Biochemist: What surface does the binder cover on this target, Enhancer of yellow 2 transcription factor from Chironomidae? Here are the sequences.

Target: MFNKMLSRNINDHNNVNAKRVAEQMTILRGERMLLKDYLVQSLQESGWDDKVRILCREEIAKANGLISVDSLVDRVTPKARKEIPDELKADMILKIKKVLLQAKED

Starting minibinder: MSKEELKKVAKKIAKKSVDLYGLEITYKIMEEDKEALIKKYAKKLGLSEKEAKELFDLIVEEFKKMEKELEEELKELSQ

This is the structural model for those sequences.
Amino acid sequence: MFNKMLSRNINDHNNVNAKRVAEQMTILRGERMLLKDYLVQSLQESGWDDKVRILCREEIAKANGLISVDSLVDRVTPKARKEIPDELKADMILKIKKVLLQAKED
Amino acid sequence: MSKEELKKVAKKIAKKSVDLYGLEITYKIMEEDKEALIKKYAKKLGLSEKEAKELFDLIVEEFKKMEKELEEELKELSQ
């Protein structure tokens, strides 16, 4: 458990920081996974997947069907991100702030 | 483009968008509320503000590693 993230021969203070980093990162990784699952499900329920499909069709039509998969992804991704509902964006900001600012004690 | 290929592309776009958006929000909050986070960590963990800043910087570095790992995974899914 010691010093995996720290240089050798650092004093006890640095060992405490490495342990605390590992503990905080374990919590944050778990919370991030839960928030990601929530975001995915909320986007699916909002019909966002259908909007992404429509955006793809529009870009293919603009290119007369002559577009690579990689170009399509690059063109559609920023537009798809703009289609994320504003209320979901606000909810995610609040949930992430709660995790970060309230910092769960171990 | 075939119907099957369009479904695969839409899934890839959705996954990429969700992952990048989550990381973008996290970084933005961490930078905008940095001082508040440092003070909260110092109080809750019994650290000096200098120690809490070091902890915060290490946590940010771990999130940067997660971003690199996610981009590698997305490249593997681009098949």

Structural biologist: It covers a long, largely helical surface, with hydrophobic side chains bordered by charged ones. The binder's first helix makes most of the contacts, while its second lies against the target's N-terminal region. All the structures and binding changes here come from computation, not experiment.

Biochemist: What happens in the first round, with Ile13Glu/Lys40Glu in the binder?

Structural biologist: A large predicted loss. Binder Ile13 sits against target Val52, Val73 and Val76, and Lys40 against target Leu101. The variant cannot be placed reliably, so its contacts are unknown, but burying a carboxylate among valines is probably costly.

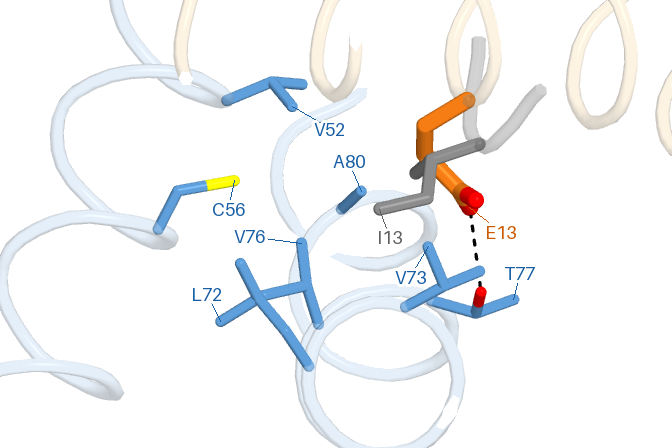
Ile13Glu near target Val52, Val73 and Val76, with the old side chain gray, the new one orange and target residues blue, as in every close-up. These views use one predicted model apiece and draw its polar contacts as dashes; the discussion ignores those that don't recur across predictions.

Biochemist: And Val18Trp/Ile59Tyr?

Structural biologist: It ranks worse, with no dependable pose. Binder Val18 meets target Leu39 and Val40, while Ile59, on the second helix, meets target Gln24 and Met25. Either aromatic replacement might be too bulky.

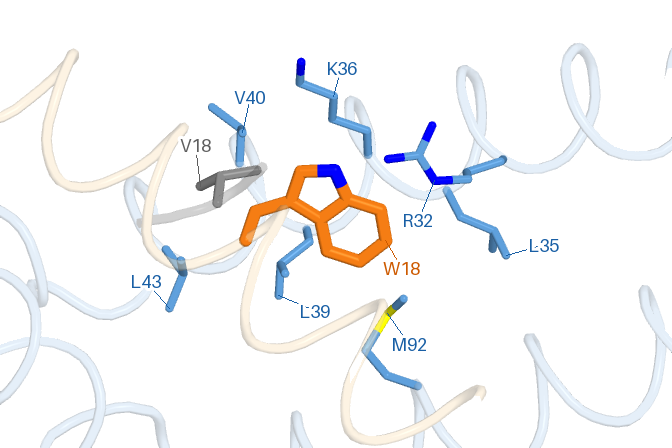
Val18Trp with target Leu39, Val40 and Leu43.

Biochemist: How about Ile25Val/Tyr41Arg/Glu51Asp/Met66Arg?

Structural biologist: The prediction hardly moves. Binder Val25 keeps isoleucine's contacts with target Ile93 and Ile96, and Arg41 trades target Ala103 for a hydrogen bond to Gln24. Binder Asp51 only grazes target His13, and Arg66 lets go of target Arg29 and Arg32. These changes may cancel; the starting design remains the baseline.

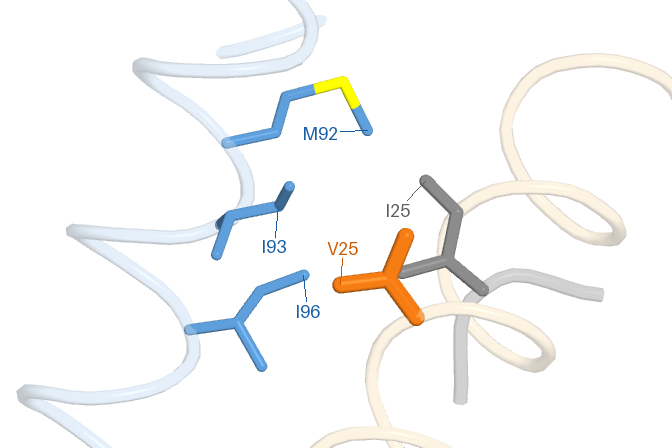
Ile25Val beside target Met92, Ile93 and Ile96.

Biochemist: What does Ser17Asp/Gly22Leu do?

Structural biologist: It brings a large predicted gain and becomes the baseline. Binder Gly22 has no lasting contact, whereas leucine reaches target Leu35, Lys36 and Leu39, plausibly filling a hydrophobic gap. Binder Asp17 touches target Trp48 and Arg81 more lightly than serine does, and Asp19 gains a salt bridge to target Arg32. Leucine is the likelier contributor, though the swaps come together.

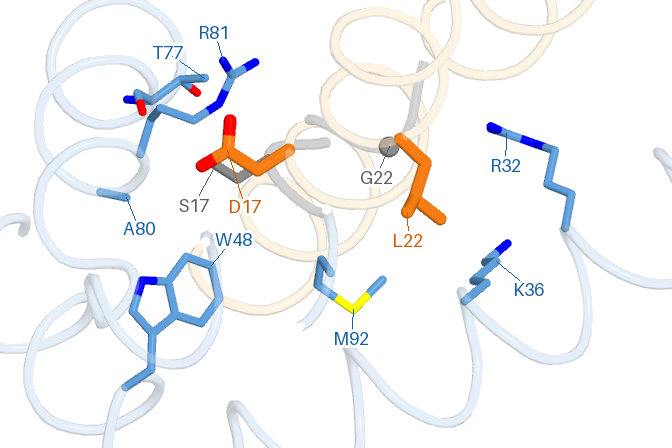
Ser17Asp/Gly22Leu with target Arg32, Lys36, Trp48 and Arg81.

Biochemist: Next, Met30Tyr/Ala36Trp?

Structural biologist: That falls far behind in the prediction. Binder Met30 rests on target Leu100, and Ala36 just brushes target Leu101. No trustworthy pose emerges, so crowding by the rings is only a guess.

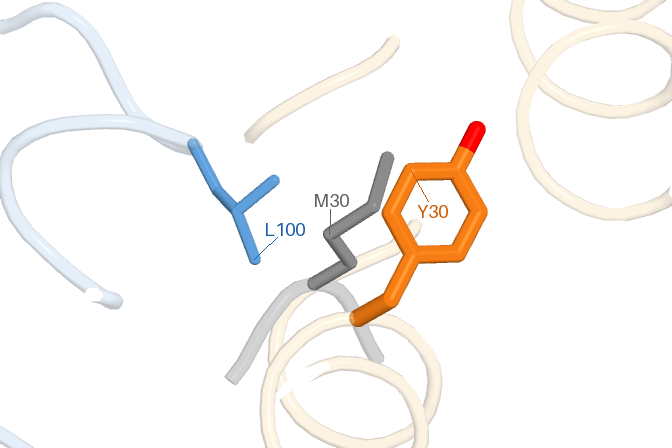
Met30Tyr beside target Leu100.

Biochemist: And Leu22Gly/Glu49Leu?

Structural biologist: It is computed to be unfavorable. Glycine gives up the packing on target Leu35, Lys36 and Leu39, while binder position 49 has no steady contact either way. That supports a role for binder Leu22, although glycine's low helix propensity could also matter.

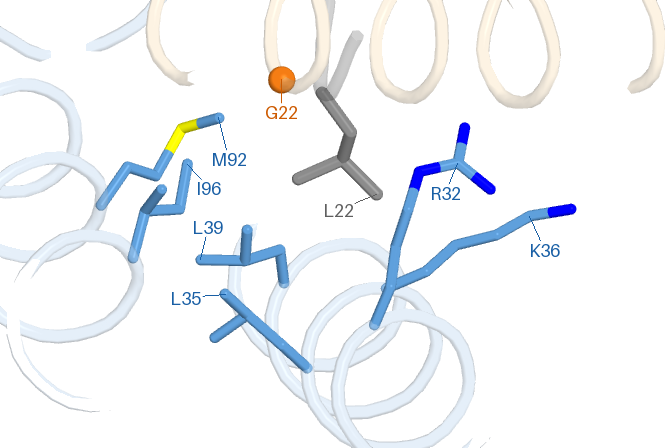
Leu22Gly with target Leu35, Lys36 and Leu39.

Biochemist: What about Lys7Met/Asp33Asn/Lys53Glu/Leu55Phe?

Structural biologist: This ranks better, and all four swaps enter the baseline. Unlike lysine, binder Met7 settles against target Arg53, Cys56, Arg57 and Ile60; a neutral, flexible chain probably suits this arginine-flanked patch. Binder Asn33 finds target Leu101, Phe55 adds target Gln24 to Arg20 and Val21, and position 53 stays off the interface. The credit cannot be divided.

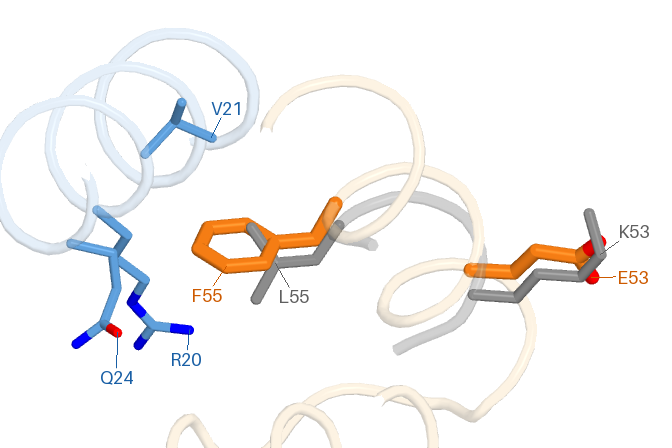
Leu55Phe and Lys53Glu, with target Arg20, Val21 and Gln24.

Biochemist: How does Ala14Phe/Asp17Val/Met30Tyr/Ser78Glu fare?

Structural biologist: It is predicted to weaken binding greatly. The binder docks differently: position 14 moves from around target Trp48 to Ile84, Lys89, Met92 and Ile93. Binder position 17 swaps a salt bridge with target Arg81, present in this baseline, for contact with Leu39. Binder Tyr30 leaves target Leu100 for Ile67 and Val69, and Glu78 is unengaged. Perhaps the original arrangement cannot hold the added rings.

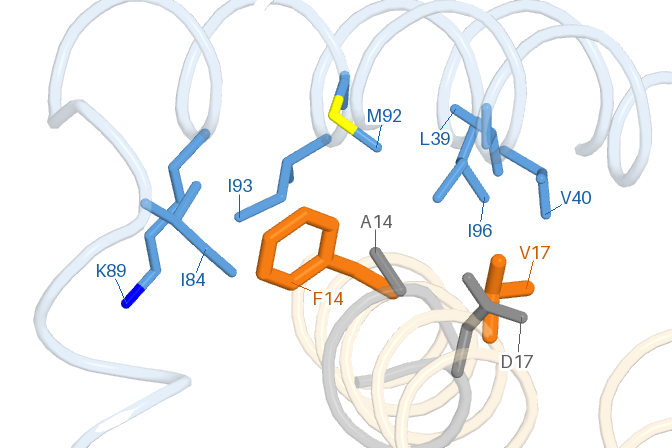
Ala14Phe/Asp17Val with target Leu39, Ile84, Met92 and Ile93, the old binder superimposed on the new pose.

Biochemist: And Leu22Gln/Thr26Lys?

Structural biologist: The predicted loss is large. Binder Leu22 here contacts target Leu35, Lys36 and Ile96, but glutamine meets only Arg32. Binder position 26 still touches target Ile96, now bringing a charge. Greater polarity probably suits this hydrophobic patch poorly.

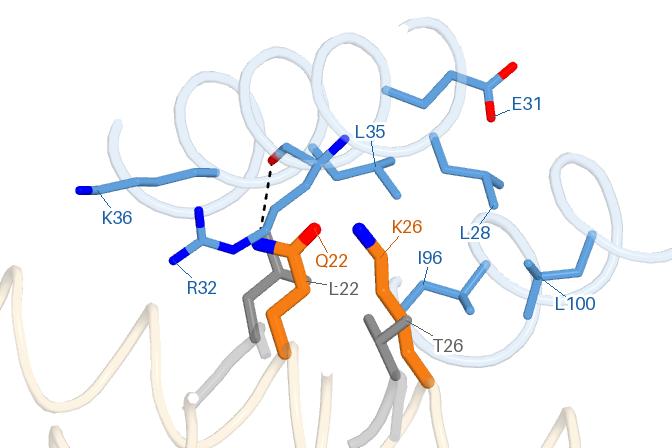
Leu22Gln/Thr26Lys near target Arg32, Leu35, Lys36 and Ile96.

Biochemist: What comes of Leu6Met/Phe55Val?

Structural biologist: It comes out ahead in the prediction and is the new baseline. Binder Met6 keeps target Val69 and also reaches the loop residue Ile67, perhaps through its longer, unbranched chain. Binder Val55 retains only target Val21, while Lys44 gains a hydrogen bond to target Gln24. Phenylalanine's broader contact appears dispensable.

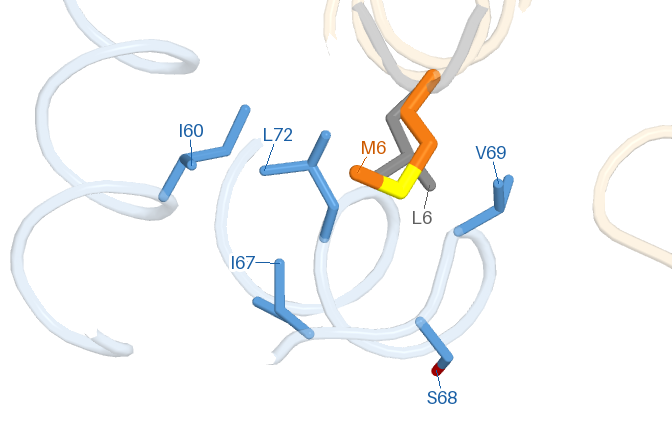
Leu6Met with target Ile67, Val69 and Leu72.

Biochemist: Then Met7Lys/Val55Phe?

Structural biologist: That ranks worse. Binder Lys7 abandons methionine's patch, possibly repelled by target Arg53 and Arg57, and Met6 slips from target Ile67 and Val69 to Cys56. Binder Phe55 regains target Gln24, yet the pair still falls short.

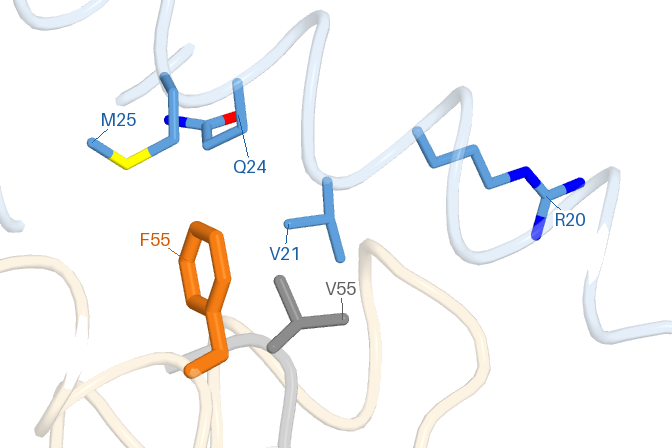
Val55Phe with target Arg20, Val21 and Gln24.

Biochemist: And Met6Leu/Met7Lys?

Structural biologist: Again a predicted loss. Binder Leu6 contacts target Cys56 instead of Ile67 and Val69, and Lys7 has no stable partner. Both variants restoring lysine fall behind, which points toward Met7 mattering, though neither changes it alone.

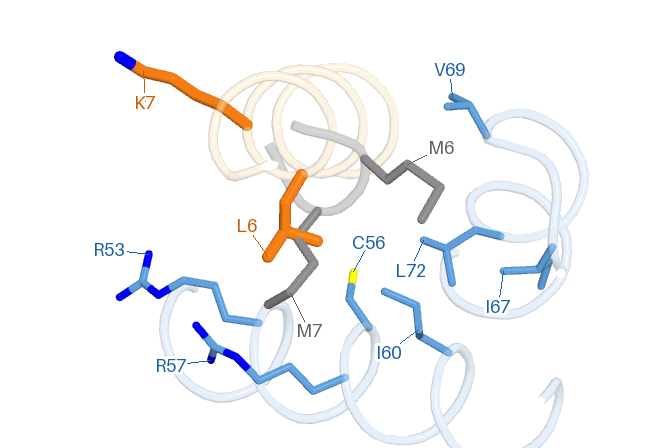
Met6Leu/Met7Lys with target Arg53, Cys56, Arg57, Ile67 and Val69.

Biochemist: What about Glu51Asn/Met66Gln?

Structural biologist: Predicted binding is essentially unchanged, so the baseline stands. Binder position 51 leaves target His13 and skims Asn17, while position 66 stays loosely near target Met25 and Arg29. Binder Glu62 loses its salt bridge to target Arg29, but Tyr21 gains target Leu39. The two swapped positions seem tolerant.

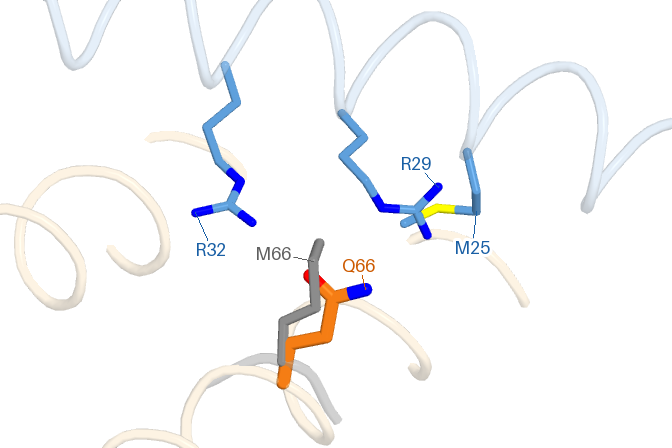
Met66Gln near target Met25, Arg29 and Arg32.

Biochemist: How does Ala10Val/Asp19Ala/Val55Leu/Ser78Glu do?

Structural biologist: It is computed to be strongly unfavorable. Binder Ala19 forfeits aspartate's salt bridges to target Arg32 and Lys36. Binder position 10 shifts from target Leu72 to Asp49 and Val52, position 55 moves from target Val21 to Arg20, and Glu78 finds no partner. Lost charge pairing or extra bulk at position 10 could each contribute.

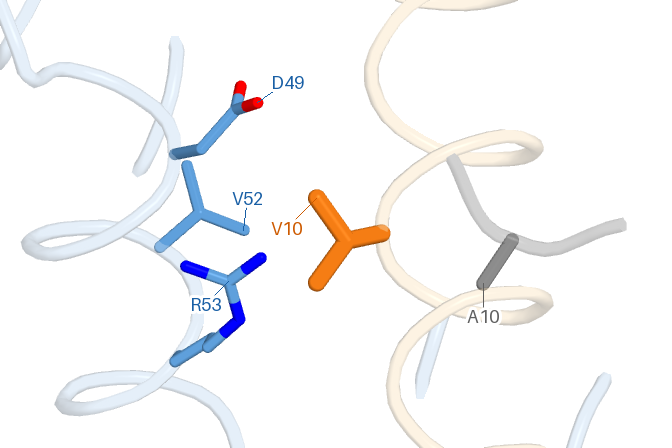
Ala10Val with target Asp49, Val52 and Arg53, the old binder overlaid on the new pose.

Biochemist: And Lys11Arg/Leu45Phe?

Structural biologist: They draw level with the baseline in the prediction and are not kept. Binder Arg11 loses lysine's salt bridge to target Asp49 but lies against Val52 and Arg53. Binder Phe45 holds target Arg20 and releases Gln24. New packing elsewhere, including binder Ile59 on target Val21, may compensate.

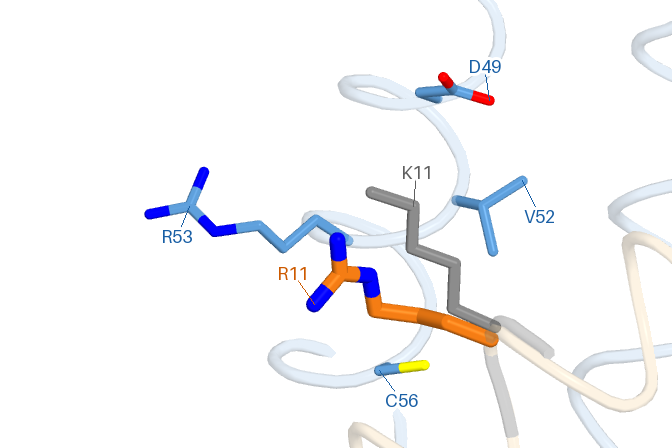
Lys11Arg with target Asp49, Val52 and Arg53.

Biochemist: What of Met6Ile/Glu24Tyr/Leu70Phe/Ser78Glu?

Structural biologist: It ranks far worse. Binder Ile6 meets target Ile60 rather than Ile67 and Val69, and Met7 loses target Cys56 and Arg57. Binder Tyr24 drops glutamate's salt bridge to target Arg81, Phe70 makes no lasting contact, and Glu78 approaches the like-charged target Asp74. Any of these could be costly.

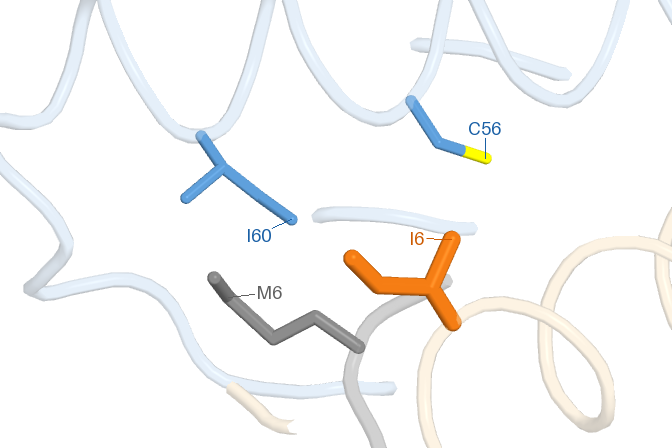
Met6Ile with target Cys56 and Ile60, the old binder superimposed on the new pose.

Biochemist: And Asp17Tyr/Ile59Gly?

Structural biologist: There is little predicted difference, and the baseline stays. Yet the pose changes: binder position 17 moves from target Thr77 and Arg81 to Lys36 and Leu39, and position 59 leaves target Gln24 and Met25 to hover near Val69. The contacts don't explain the tie, and it cannot show that the original pose tolerates these swaps.

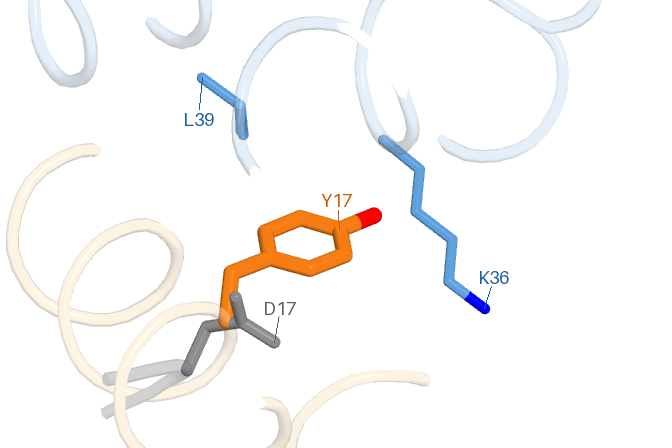
Asp17Tyr with target Lys36 and Leu39, the old binder overlaid on the new pose.

Biochemist: Which design is best overall?

Structural biologist: The one carrying Leu6Met/Lys7Met/Ser17Asp/Gly22Leu/Asp33Asn/Lys53Glu/Leu55Val. It ranks far better than the start, and its interface is confidently predicted.

Final sequence: MSKEEMMKVAKKIAKKDVDLYLLEITYKIMEENKEALIKKYAKKLGLSEKEAEEVFDLIVEEFKKMEKELEEELKELSQ

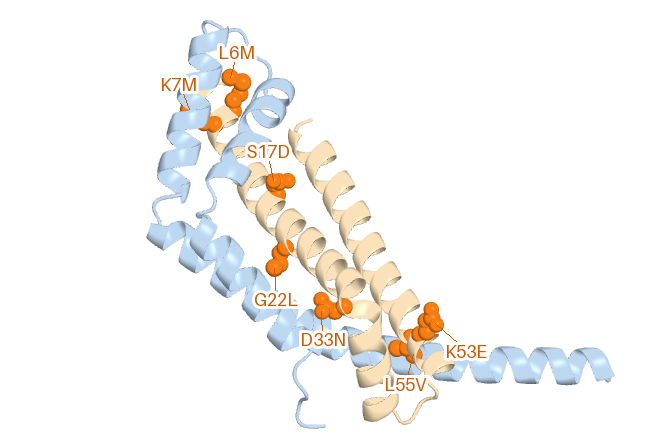
The final complex, with the target pale blue, the binder pale orange and side chains that differ from the start as orange spheres.

Biochemist: So what does this target want from a binder?

Structural biologist: The predictions favor a hydrophobic stripe along the binder's first helix. That means leucine at 22 against target Leu35, Lys36 and Ile96, and methionines at 6 and 7 for target Ile67 and Val69 and the patch around Cys56. Binder Ile13 on target Val73, Val18 on target Leu39, and Ile29, Met30 and Leu37 around target Leu100 continue the stripe. On the second helix, valine suffices at 55 against target Val21, while Ile59 and Phe63 cover target Met25.

The favored design also pairs acids with the target's basic residues: binder Asp19 with target Arg32 and Lys36, and binder Asp17 and Glu24 with target Arg81.

The predictions argue against a charge at binder position 13, lysine at 7, glycine or glutamine at 22, removing the acids at 19 or 24, and large rings at 14, 18 or 30. Since every swap comes with others, each of these preferences remains an inference.